# Nanobody edits against a Thermocladium cyclophilin-like protein

The target was the cyclophilin TM1367-like domain-containing protein from Thermocladium.

Target sequence: MKLILKFKDGTMVEVKVETSSSPVTVSKLIAAAPLNSSMIRAGPEAIIPLDLGVGPETFRTFARRGEVIYIPKSKQLIIAINNVDLGDRVNPIGFLLGDPDKLRPGPITIQRGD

Starting nanobody (numbered sequentially, like the target): QVQLQESGGGSVQAGGSLRLSCVASGSDFSKLFMDWYRQAPGKQRELVAGISSRGGTEYGDFVKGRFTISRDNAKNTVYLQMDSLKPEDTAVYYCAAPNEGGYDGYEGYWGHGTQVTVSS

Backbone model:
Amino acid sequence: MKLILKFKDGTMVEVKVETSSSPVTVSKLIAAAPLNSSMIRAGPEAIIPLDLGVGPETFRTFARRGEVIYIPKSKQLIIAINNVDLGDRVNPIGFLLGDPDKLRPGPITIQRGD
Amino acid sequence: QVQLQESGGGSVQAGGSLRLSCVASGSDFSKLFMDWYRQAPGKQRELVAGISSRGGTEYGDFVKGRFTISRDNAKNTVYLQMDSLKPEDTAVYYCAAPNEGGYDGYEGYWGHGTQVTVSS
């Protein structure tokens, strides 16, 4: 399963979805797609505001570079640009297929891939 | 630049315990994230446990509850305490440090591995 992040300039990056850690979060995200949001870059994090209405599904509080995770407390989808301690419980979604350093701030669309 | 060396592997009977160690050099260990992976012959490498620089932990589903990852920043060492070992835990165990500059899946620094053999 893949999701596609489509940026304003038409470029696309893919996310490989991993369902084993956060099945409820993944299900809600897939059901909400296609959706529009925005991306902000803040240090080691690319942040996409998103309220999925889910609670924590793991006890993990960190992410490795390239991982895509959801933070229920802050209602954010995060792509880790570098290894990062997040301070809150995360729901892992999967990982970016591509270079996290090329993520662009601004409007995005999240849609289902193949 | 980061060099990793595992130790503490060996043979043990099912139900036994082993403690693996991994010493890191060539970087500020206190800022490294550290992982243990394992690989049995003919199988893909799989995450056993991970620990962040601030001590947050993660475990693979198959080992949760039996293994404990820890770190000692004064000794530049990460540990894997393995209890209640089963024959299916037989594998080469690798210490790894994720590379902050890498992408396209897991990139990082890897040790040479230490053999763990669990007999019935």
């Amino acid at each position: 399963m893949k999701l596609i992040l489509k940026f304003k300039d038409g470029t696309m990056v893919e996310v490989k979805v991993e369902t084993s850690s956060s099945p409820v979060t993944v299900s809600k995200l897939i059901a909400a797609a296609p959706l529009n949001s925005s991306m902000i870059r803040a240090g080691p994090e690319a942040i996409i505001p998103l309220d999925l209405g889910v609670g924590p599904e793991t006890f993990r509080t960190f992410a490795r570079r390239g991982e895509v995770i959801y933070i229920p407390k802050s209602k954010q989808l995060i792509i880790a640009i570098n290894n990062v301690d997040l301070g809150d419980r995360v729901n892992p979604i999967g990982f970016l297929l591509g270079d996290p350093d090329k993520l662009r701030p601004g409007p995005i669309t999240i849609q289902r891939g193949d | 630049q980061v060099q990793l060396q595992e130790s503490g592997g060996g043979s043990v009977q099912a139900g036994g315990s082993l403690r693996l160690s991994c010493v890191a050099s060539g970087s500020d260990f206190s800022k490294l994230f550290m992982d243990w992976y394992r690989q049995a012959p003919g199988k893909q490498r799989e995450l056993v446990a991970g620990i962040s620089s601030r001590g947050g932990t993660e475990y693979g589903d198959f080992v949760k509850g039996r293994f404990t990852i820890s770190r000692d920043n004064a000794k530049n060492t990460v540990y894997l305490q393995m209890d209640s070992l089963k024959p299916e835990d037989t594998a080469v165990y690798y210490c790894a440090a994720p590379n902050e500059g890498g992408y396209d899946g897991y990139e990082g620094y890897w040790g040479h591995g230490t053999q763990v053999t669990v007999s019935s």

All structures and effects on binding described here were computational predictions rather than measurements.

## Step 1: F33T, G50N, E100D

The binder's Phe33, in CDR1, packed against target Phe62, Asn83 and Val84, while Gly50 in CDR2 grazed target Phe62 and Arg64. In CDR3, Glu100 rested on target Asn83 and hydrogen-bonded through its backbone to target Arg65.

These edits were predicted to weaken binding sharply, and the starting design remained the incumbent. The variant could not be placed reliably on the target. Threonine offers much less nonpolar surface than a phenyl ring, a plausible cost, though the other edits may also have contributed.

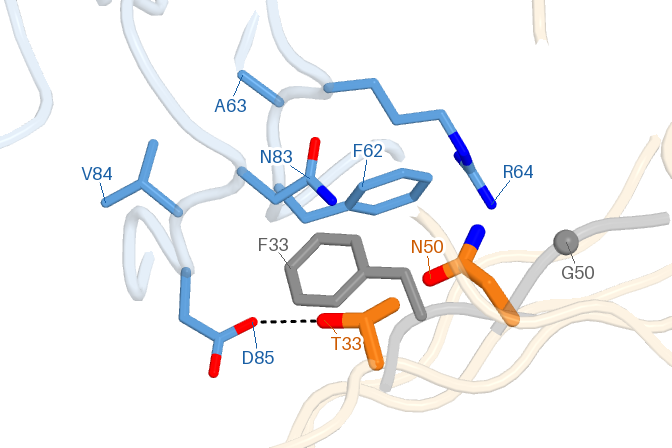
F33T and G50N near target Phe62, Arg64, Asn83 and Val84, with old side chains gray, new ones orange and target residues blue. These views use one predicted model apiece and draw its polar contacts as dashes; the text goes by what most predictions agree on, which may be fewer bonds.

## Step 2: T57L, D104T

The binder's Thr57 (CDR2) brushed target Arg60 and Phe62, and Asp104 (CDR3) brushed target Leu97 and Gly98.

The pair was predicted to boost binding and was carried forward. Leu57 kept the same light contacts, while Thr104 lay at the margin of target Arg65 and Phe95. The binder's Pro98 gained a backbone hydrogen bond to target Asn83, and Glu100 shifted its packing from target Asn83 to Asn82. Neither new side chain made a firm contact, so the benefit may have come from CDR3 settling differently.

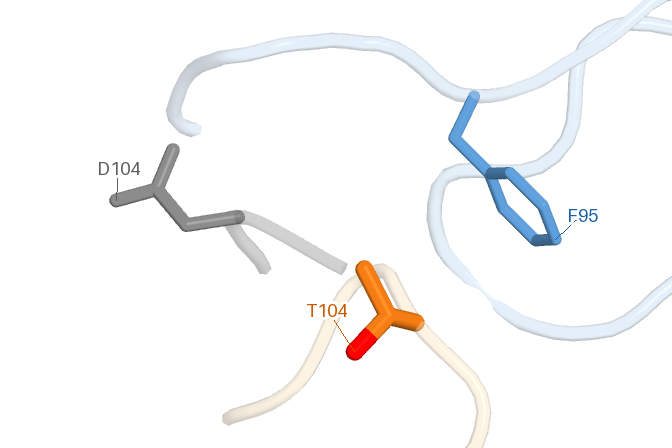
D104T near target Phe95, with the old binder laid onto the new pose.

## Step 3: F33L, D35Q, Y103W

Near the binder's Phe33, which lay on target Phe62, Asn83 and Val84, Asp35 formed a salt bridge with target Arg64. Tyr103 in CDR3 packed against target Gly98.

Binding was predicted to diminish greatly, so the incumbent stayed. No dependable complex emerged. Leucine is hydrophobic but lacks a flat ring, and glutamine cannot offset arginine's charge, making either CDR1 edit a possible cause.

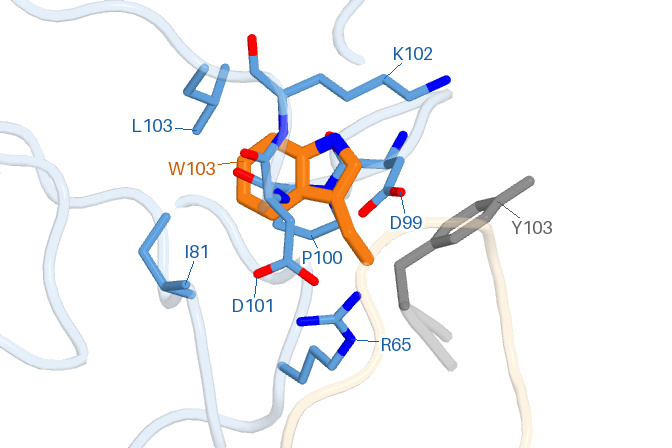
Y103W near target Arg65, Asp99 and Pro100, with the variant laid onto the incumbent's pose.

## Step 4: Y106R, G108Y

Neither Tyr106 nor Gly108, both in the binder's CDR3, had a consistent target contact in the incumbent.

Together the edits were predicted to strengthen binding, and the variant became the incumbent. Arg106 formed a salt bridge with target Glu18 and packed on target Phe95, while Tyr108 lay against target Arg64. The binder's Glu100 regained packing on target Asn83 and hydrogen-bonded to its side chain and backbone, although Pro98 lost its bond there and Tyr103 its packing on target Gly98. The gain probably reflected complementary chemistry: a long cation beside an acid and a ring, and an aromatic face against an arginine.

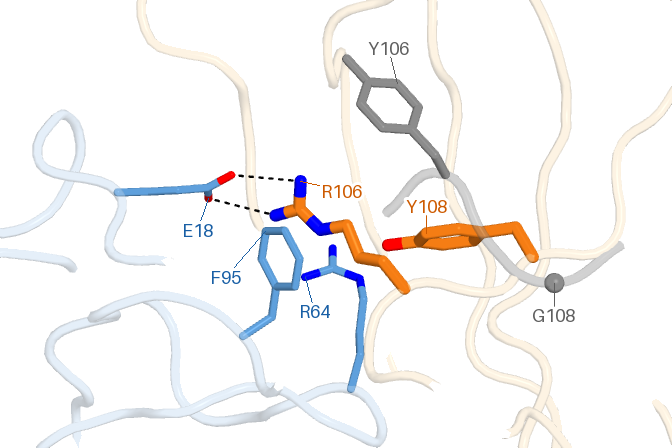
Y106R and G108Y with target Glu18, Arg64 and Phe95, the old binder laid onto the new pose.

## Step 5: S52D, S53R

In the binder's CDR2, Ser52 packed on target Phe62 and hydrogen-bonded to target Asp85, which Ser53 only skimmed.

The substitutions were predicted to diminish binding severely and were dropped. Arg53 made a salt bridge with target Asp85 and a hydrogen bond to the backbone of target Asn83. Asp52 still packed on Phe62 but put a negative charge beside Asp85, and the binder's Glu100 lost its bonds to target Arg65 and the Asn83 backbone. Repulsion and these losses probably outweighed the new salt bridge.

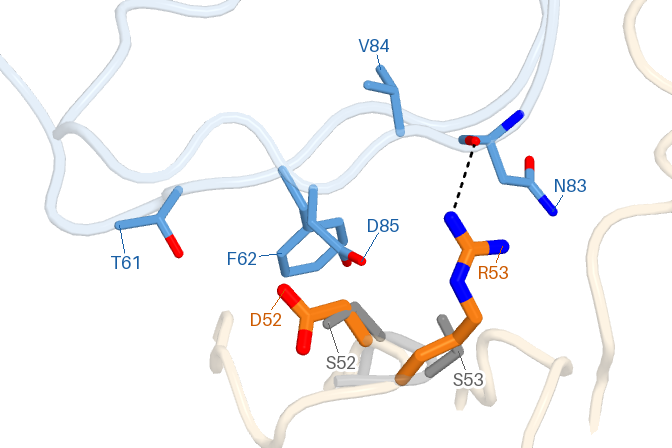
S52D and S53R beside target Phe62, Asn83 and Asp85.

## Step 6: L57T, R106Y, Y108E

The binder's Leu57 lightly touched target Arg60 and Phe62, Arg106 engaged target Glu18 and Phe95, and Tyr108 covered target Arg64.

This combination was predicted to weaken binding greatly, leaving the incumbent in place. Thr57 grazed only Phe62. Tyr106 kept the Phe95 packing without the salt bridge, and Glu108 found no stable partner despite a charge opposite to Arg64's. The binder's Glu100 also lost its bonds to target Arg65 and the Asn83 backbone, suggesting a broadly looser CDR3.

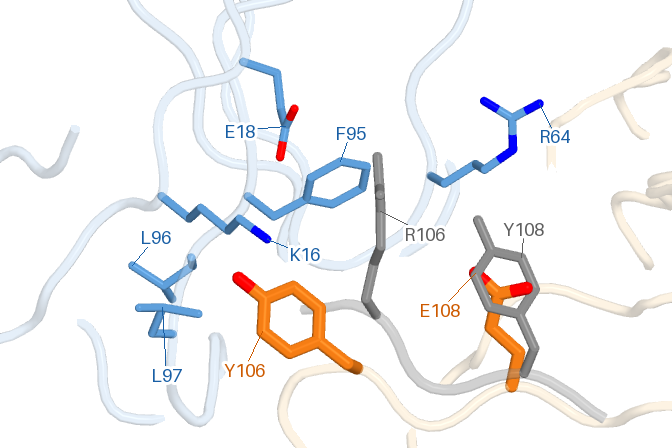
R106Y and Y108E near target Glu18, Arg64 and Phe95.

## Step 7: Y103W, R106S

The binder's Tyr103 shared a backbone-to-backbone hydrogen bond with target Asp99, and Arg106 reached target Glu18 and Phe95.

Binding was predicted to weaken markedly, and neither edit was kept. Trp103 spread over target Gly98, Asp99 and Pro100, but Ser106 made no lasting contact, and the binder's Glu100 lost its hydrogen bonds to target Asn83. Serine is short and uncharged, and the extra tryptophan packing apparently could not compensate.

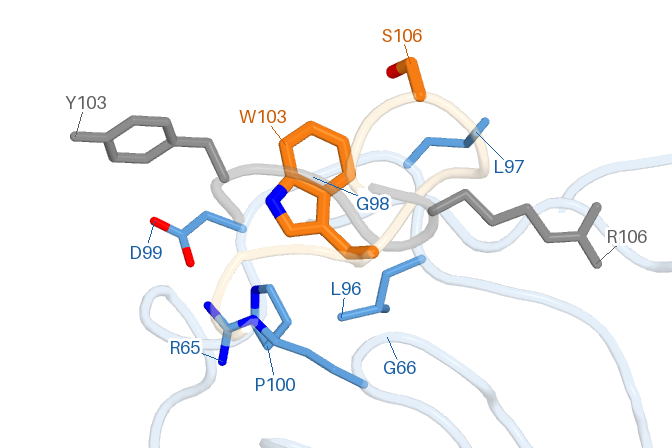
Y103W and R106S with target Gly98, Asp99 and Pro100, the old binder laid onto the new pose.

## Step 8: F33L, S52V, E100N

The binder's Phe33 and Ser52 both leaned on target Phe62, with Phe33 also touching target Asn83 and Val84, and Ser52 bonding to target Asp85. Glu100 held target Asn83 and Arg65.

The edits were predicted to diminish binding heavily and were discarded. The binding geometry became uncertain. Removing the ring at 33, the hydroxyl at 52 and the reach and charge at 100 could each have contributed.

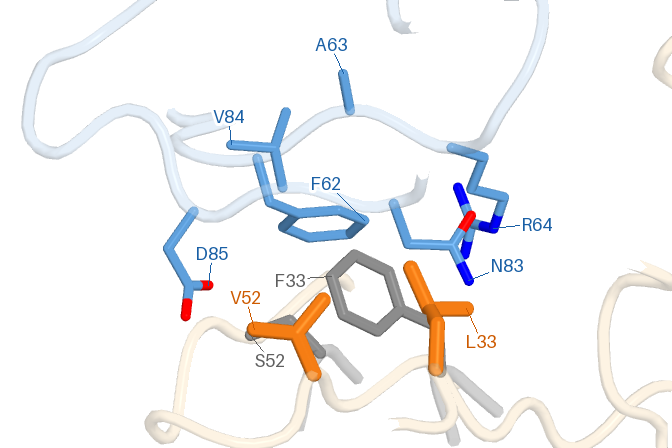
F33L and S52V near target Phe62, Asn83, Val84 and Asp85.

## Step 9: F33I, D35T, G56P

The binder's Phe33 sat on target Phe62, Asn83 and Val84, and Asp35 paired with target Arg64. Gly56 in CDR2 skirted target Thr61, Phe62 and Asp85.

This set was predicted to weaken binding drastically, so the incumbent stood. No trustworthy pose was found. Branched isoleucine may have fitted poorly in the ring's place, threonine could not form the salt bridge, and proline may have strained the loop.

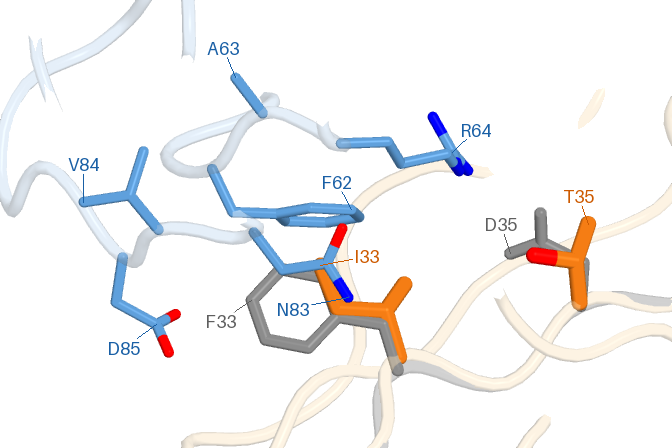
F33I and D35T near target Phe62, Arg64 and Asn83, with the variant laid onto the incumbent's pose.

## Step 10: F33N, E100D

The binder's Phe33 and Glu100 converged on target Asn83, the former by packing and the latter also through hydrogen bonds.

Here binding was predicted to diminish steeply, and the pair was set aside. The variant lacked a reliable placement. Asparagine put a polar amide in a largely hydrophobic contact, while aspartate, one carbon shorter than glutamate, may have fallen short of Asn83.

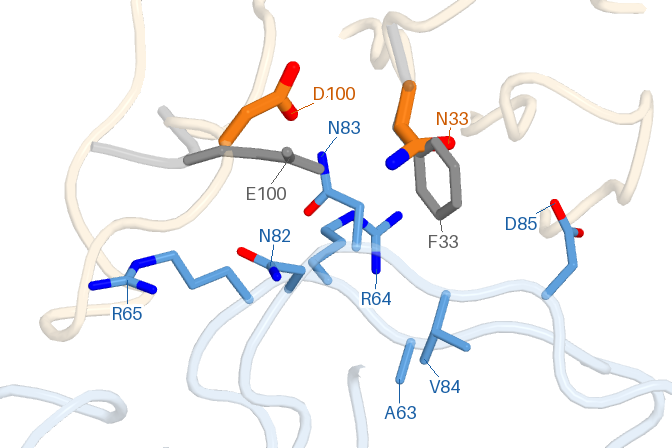
F33N and E100D near target Arg65, Asn83 and Val84, with the variant laid onto the incumbent's pose.

## Step 11: D35H, G105Y

The binder's Asp35 was salt-bridged to target Arg64, and Gly105 in CDR3 made a main-chain hydrogen bond with the backbone of target Leu96.

The two edits were predicted to weaken binding substantially and were not retained. No convincing complex was obtained. Histidine removed the negative charge facing Arg64, and tyrosine may have been too bulky where the backbones met.

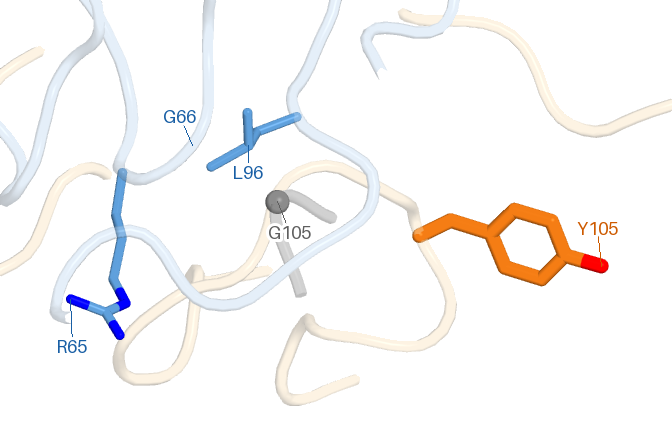
G105Y near target Arg65, Gly66 and Leu96, with the variant laid onto the incumbent's pose.

## Step 12: P98A, Y103E, G105Y

The binder's Pro98 packed on target Arg64, while Tyr103 and Gly105 made backbone hydrogen bonds with target Asp99 and Leu96, respectively.

These CDR3 edits were predicted to diminish binding greatly, and the incumbent held. The variant's position on the target was unresolved. G105Y was shared with the previous step, hinting at crowding, but losing proline's rigidity and packing may also have mattered.

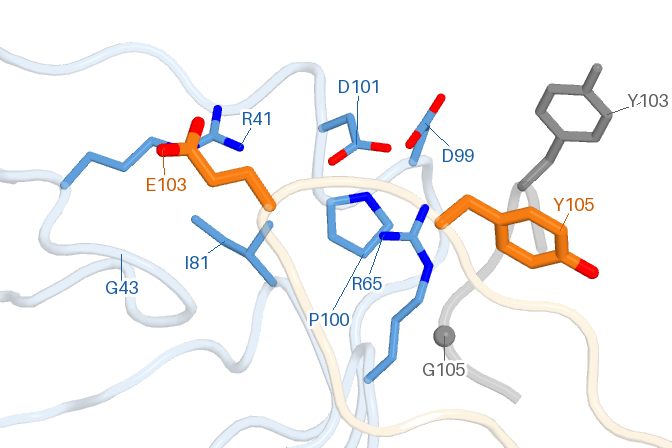
Y103E and G105Y near target Arg65, Asp99 and Pro100, with the variant laid onto the incumbent's pose.

## Step 13: E100Q, G102A

The binder's Glu100 and Gly102 both used their backbones to hydrogen-bond to target Arg65, and Glu100 also bonded to target Asn83.

The pair was predicted to weaken binding and was dropped. Gln100 kept its packing and hydrogen bond with the Asn83 side chain, but lost the bond to that residue's backbone. Neither edited residue still bonded to Arg65, although the binder's Tyr103 gained packing on target Asp99. Glutamine's matching length probably preserved part of the fit, while the lost charge or alanine's methyl may have shifted the loop.

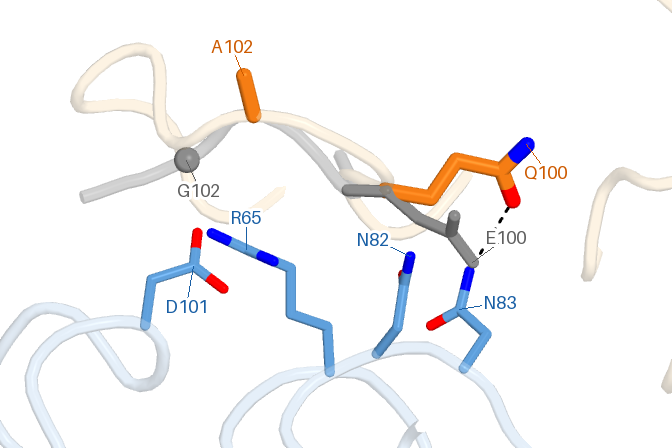
E100Q and G102A beside target Arg65, Asn82 and Asn83.

## Step 14: R54K, G101N, Y103E

The binder's Arg54 (CDR2) packed on target Asp85, Gly101 (CDR3) had no persistent contact, and Tyr103 bonded backbone to backbone with target Asp99.

The trio was predicted to boost binding and became the incumbent. Lys54 kept the Asp85 packing, Asn101 remained without a steady partner, and Glu103 only brushed target Gly98 and Asp99. These contacts did not explain the gain. The tolerance of Glu103 did suggest that P98A or G105Y had been the problem in step 12.

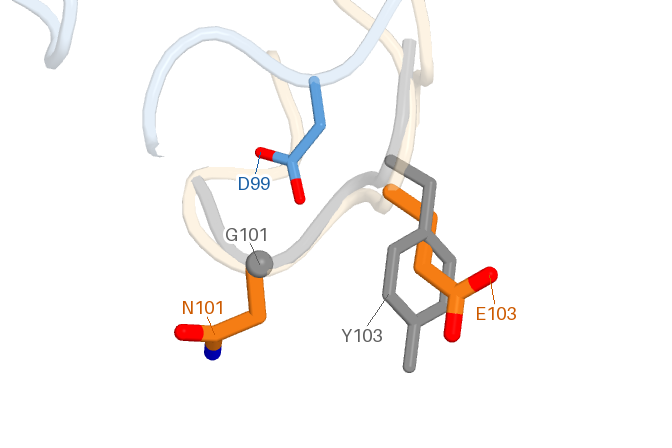
Y103E and G101N near target Asp99.

## Step 15: R106Y, Y108N

The binder's Arg106 paired with target Glu18 and lay on target Phe95, while Tyr108 packed against target Arg64.

Binding was predicted to diminish, so both residues were retained. As in step 6, Tyr106 touched Phe95 but could not form the salt bridge, and Asn108 had no regular contact. The pattern suggested that charge at 106, a ring at 108, or both were useful.

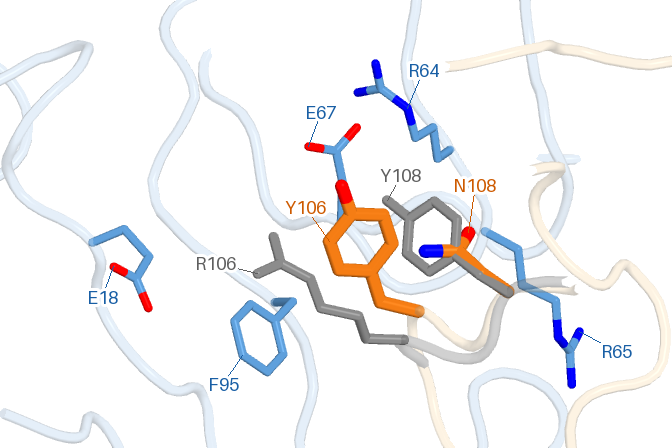
R106Y and Y108N near target Glu18, Arg64 and Phe95.

## Step 16: D35G, G56D

The binder's Asp35 formed its salt bridge with target Arg64, and Gly56 sat at the edge of target Thr61, Phe62 and Asp85.

These edits were predicted to weaken binding profoundly and were not adopted. No credible pose remained. Glycine removed Arg64's partner at 35, and Asp56 may have been repelled by Asp85.

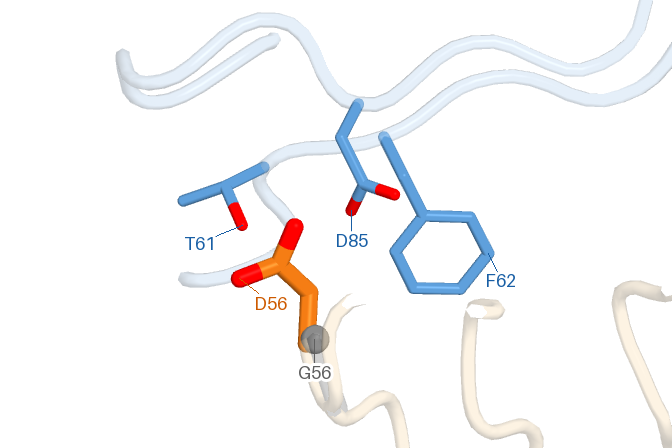
G56D near target Thr61, Phe62 and Asp85, with the variant laid onto the incumbent's pose.

## The final design

The best design came from step 14 and carried R54K, T57L, G101N, Y103E, D104T, Y106R and G108Y. It was predicted to bind far more strongly than the start, with a confidently modelled interface.

Final sequence: QVQLQESGGGSVQAGGSLRLSCVASGSDFSKLFMDWYRQAPGKQRELVAGISSKGGLEYGDFVKGRFTISRDNAKNTVYLQMDSLKPEDTAVYYCAAPNENGETGREYYWGHGTQVTVSS

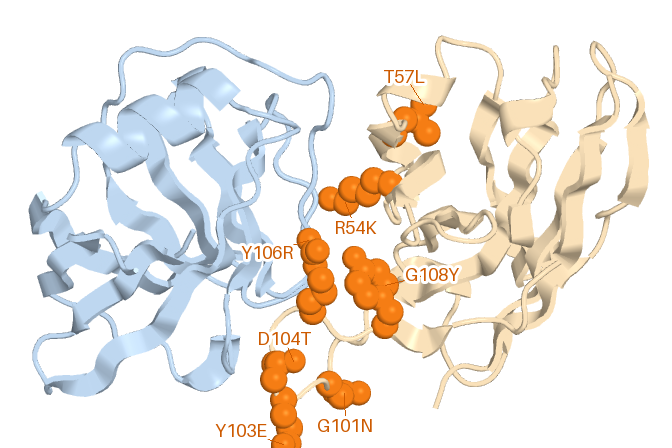
The final complex, with the target pale blue, the binder pale orange and side chains differing from the start as orange spheres.

## What this target wants from a binder

The predictions favored an aromatic ring at binder position 33, against target Phe62, Asn83 and Val84, and an acid at 35, facing target Arg64. Every variant altering either lost a reliable pose, though always alongside other edits. The binder's Pro98 and Tyr108 also packed on Arg64, and Glu58, never edited, formed salt bridges with it and target Arg60.

In the binder's CDR3, the predictions favored a long acid at 100 for target Asn82 and Asn83, and arginine at 106 for target Glu18 and Phe95. Glycines suited 102 and 105, whose backbones bonded to target Arg65 and Gly98 in the final model. In CDR2, a small hydroxyl at 52 suited target Asp85. Binder positions 54, 57, 101, 103 and 104 accepted change.

The predictions argued against placing acids near target Asp85, crowding the binder's interface glycines, shortening its Glu100, or giving up its existing salt bridges for extra packing.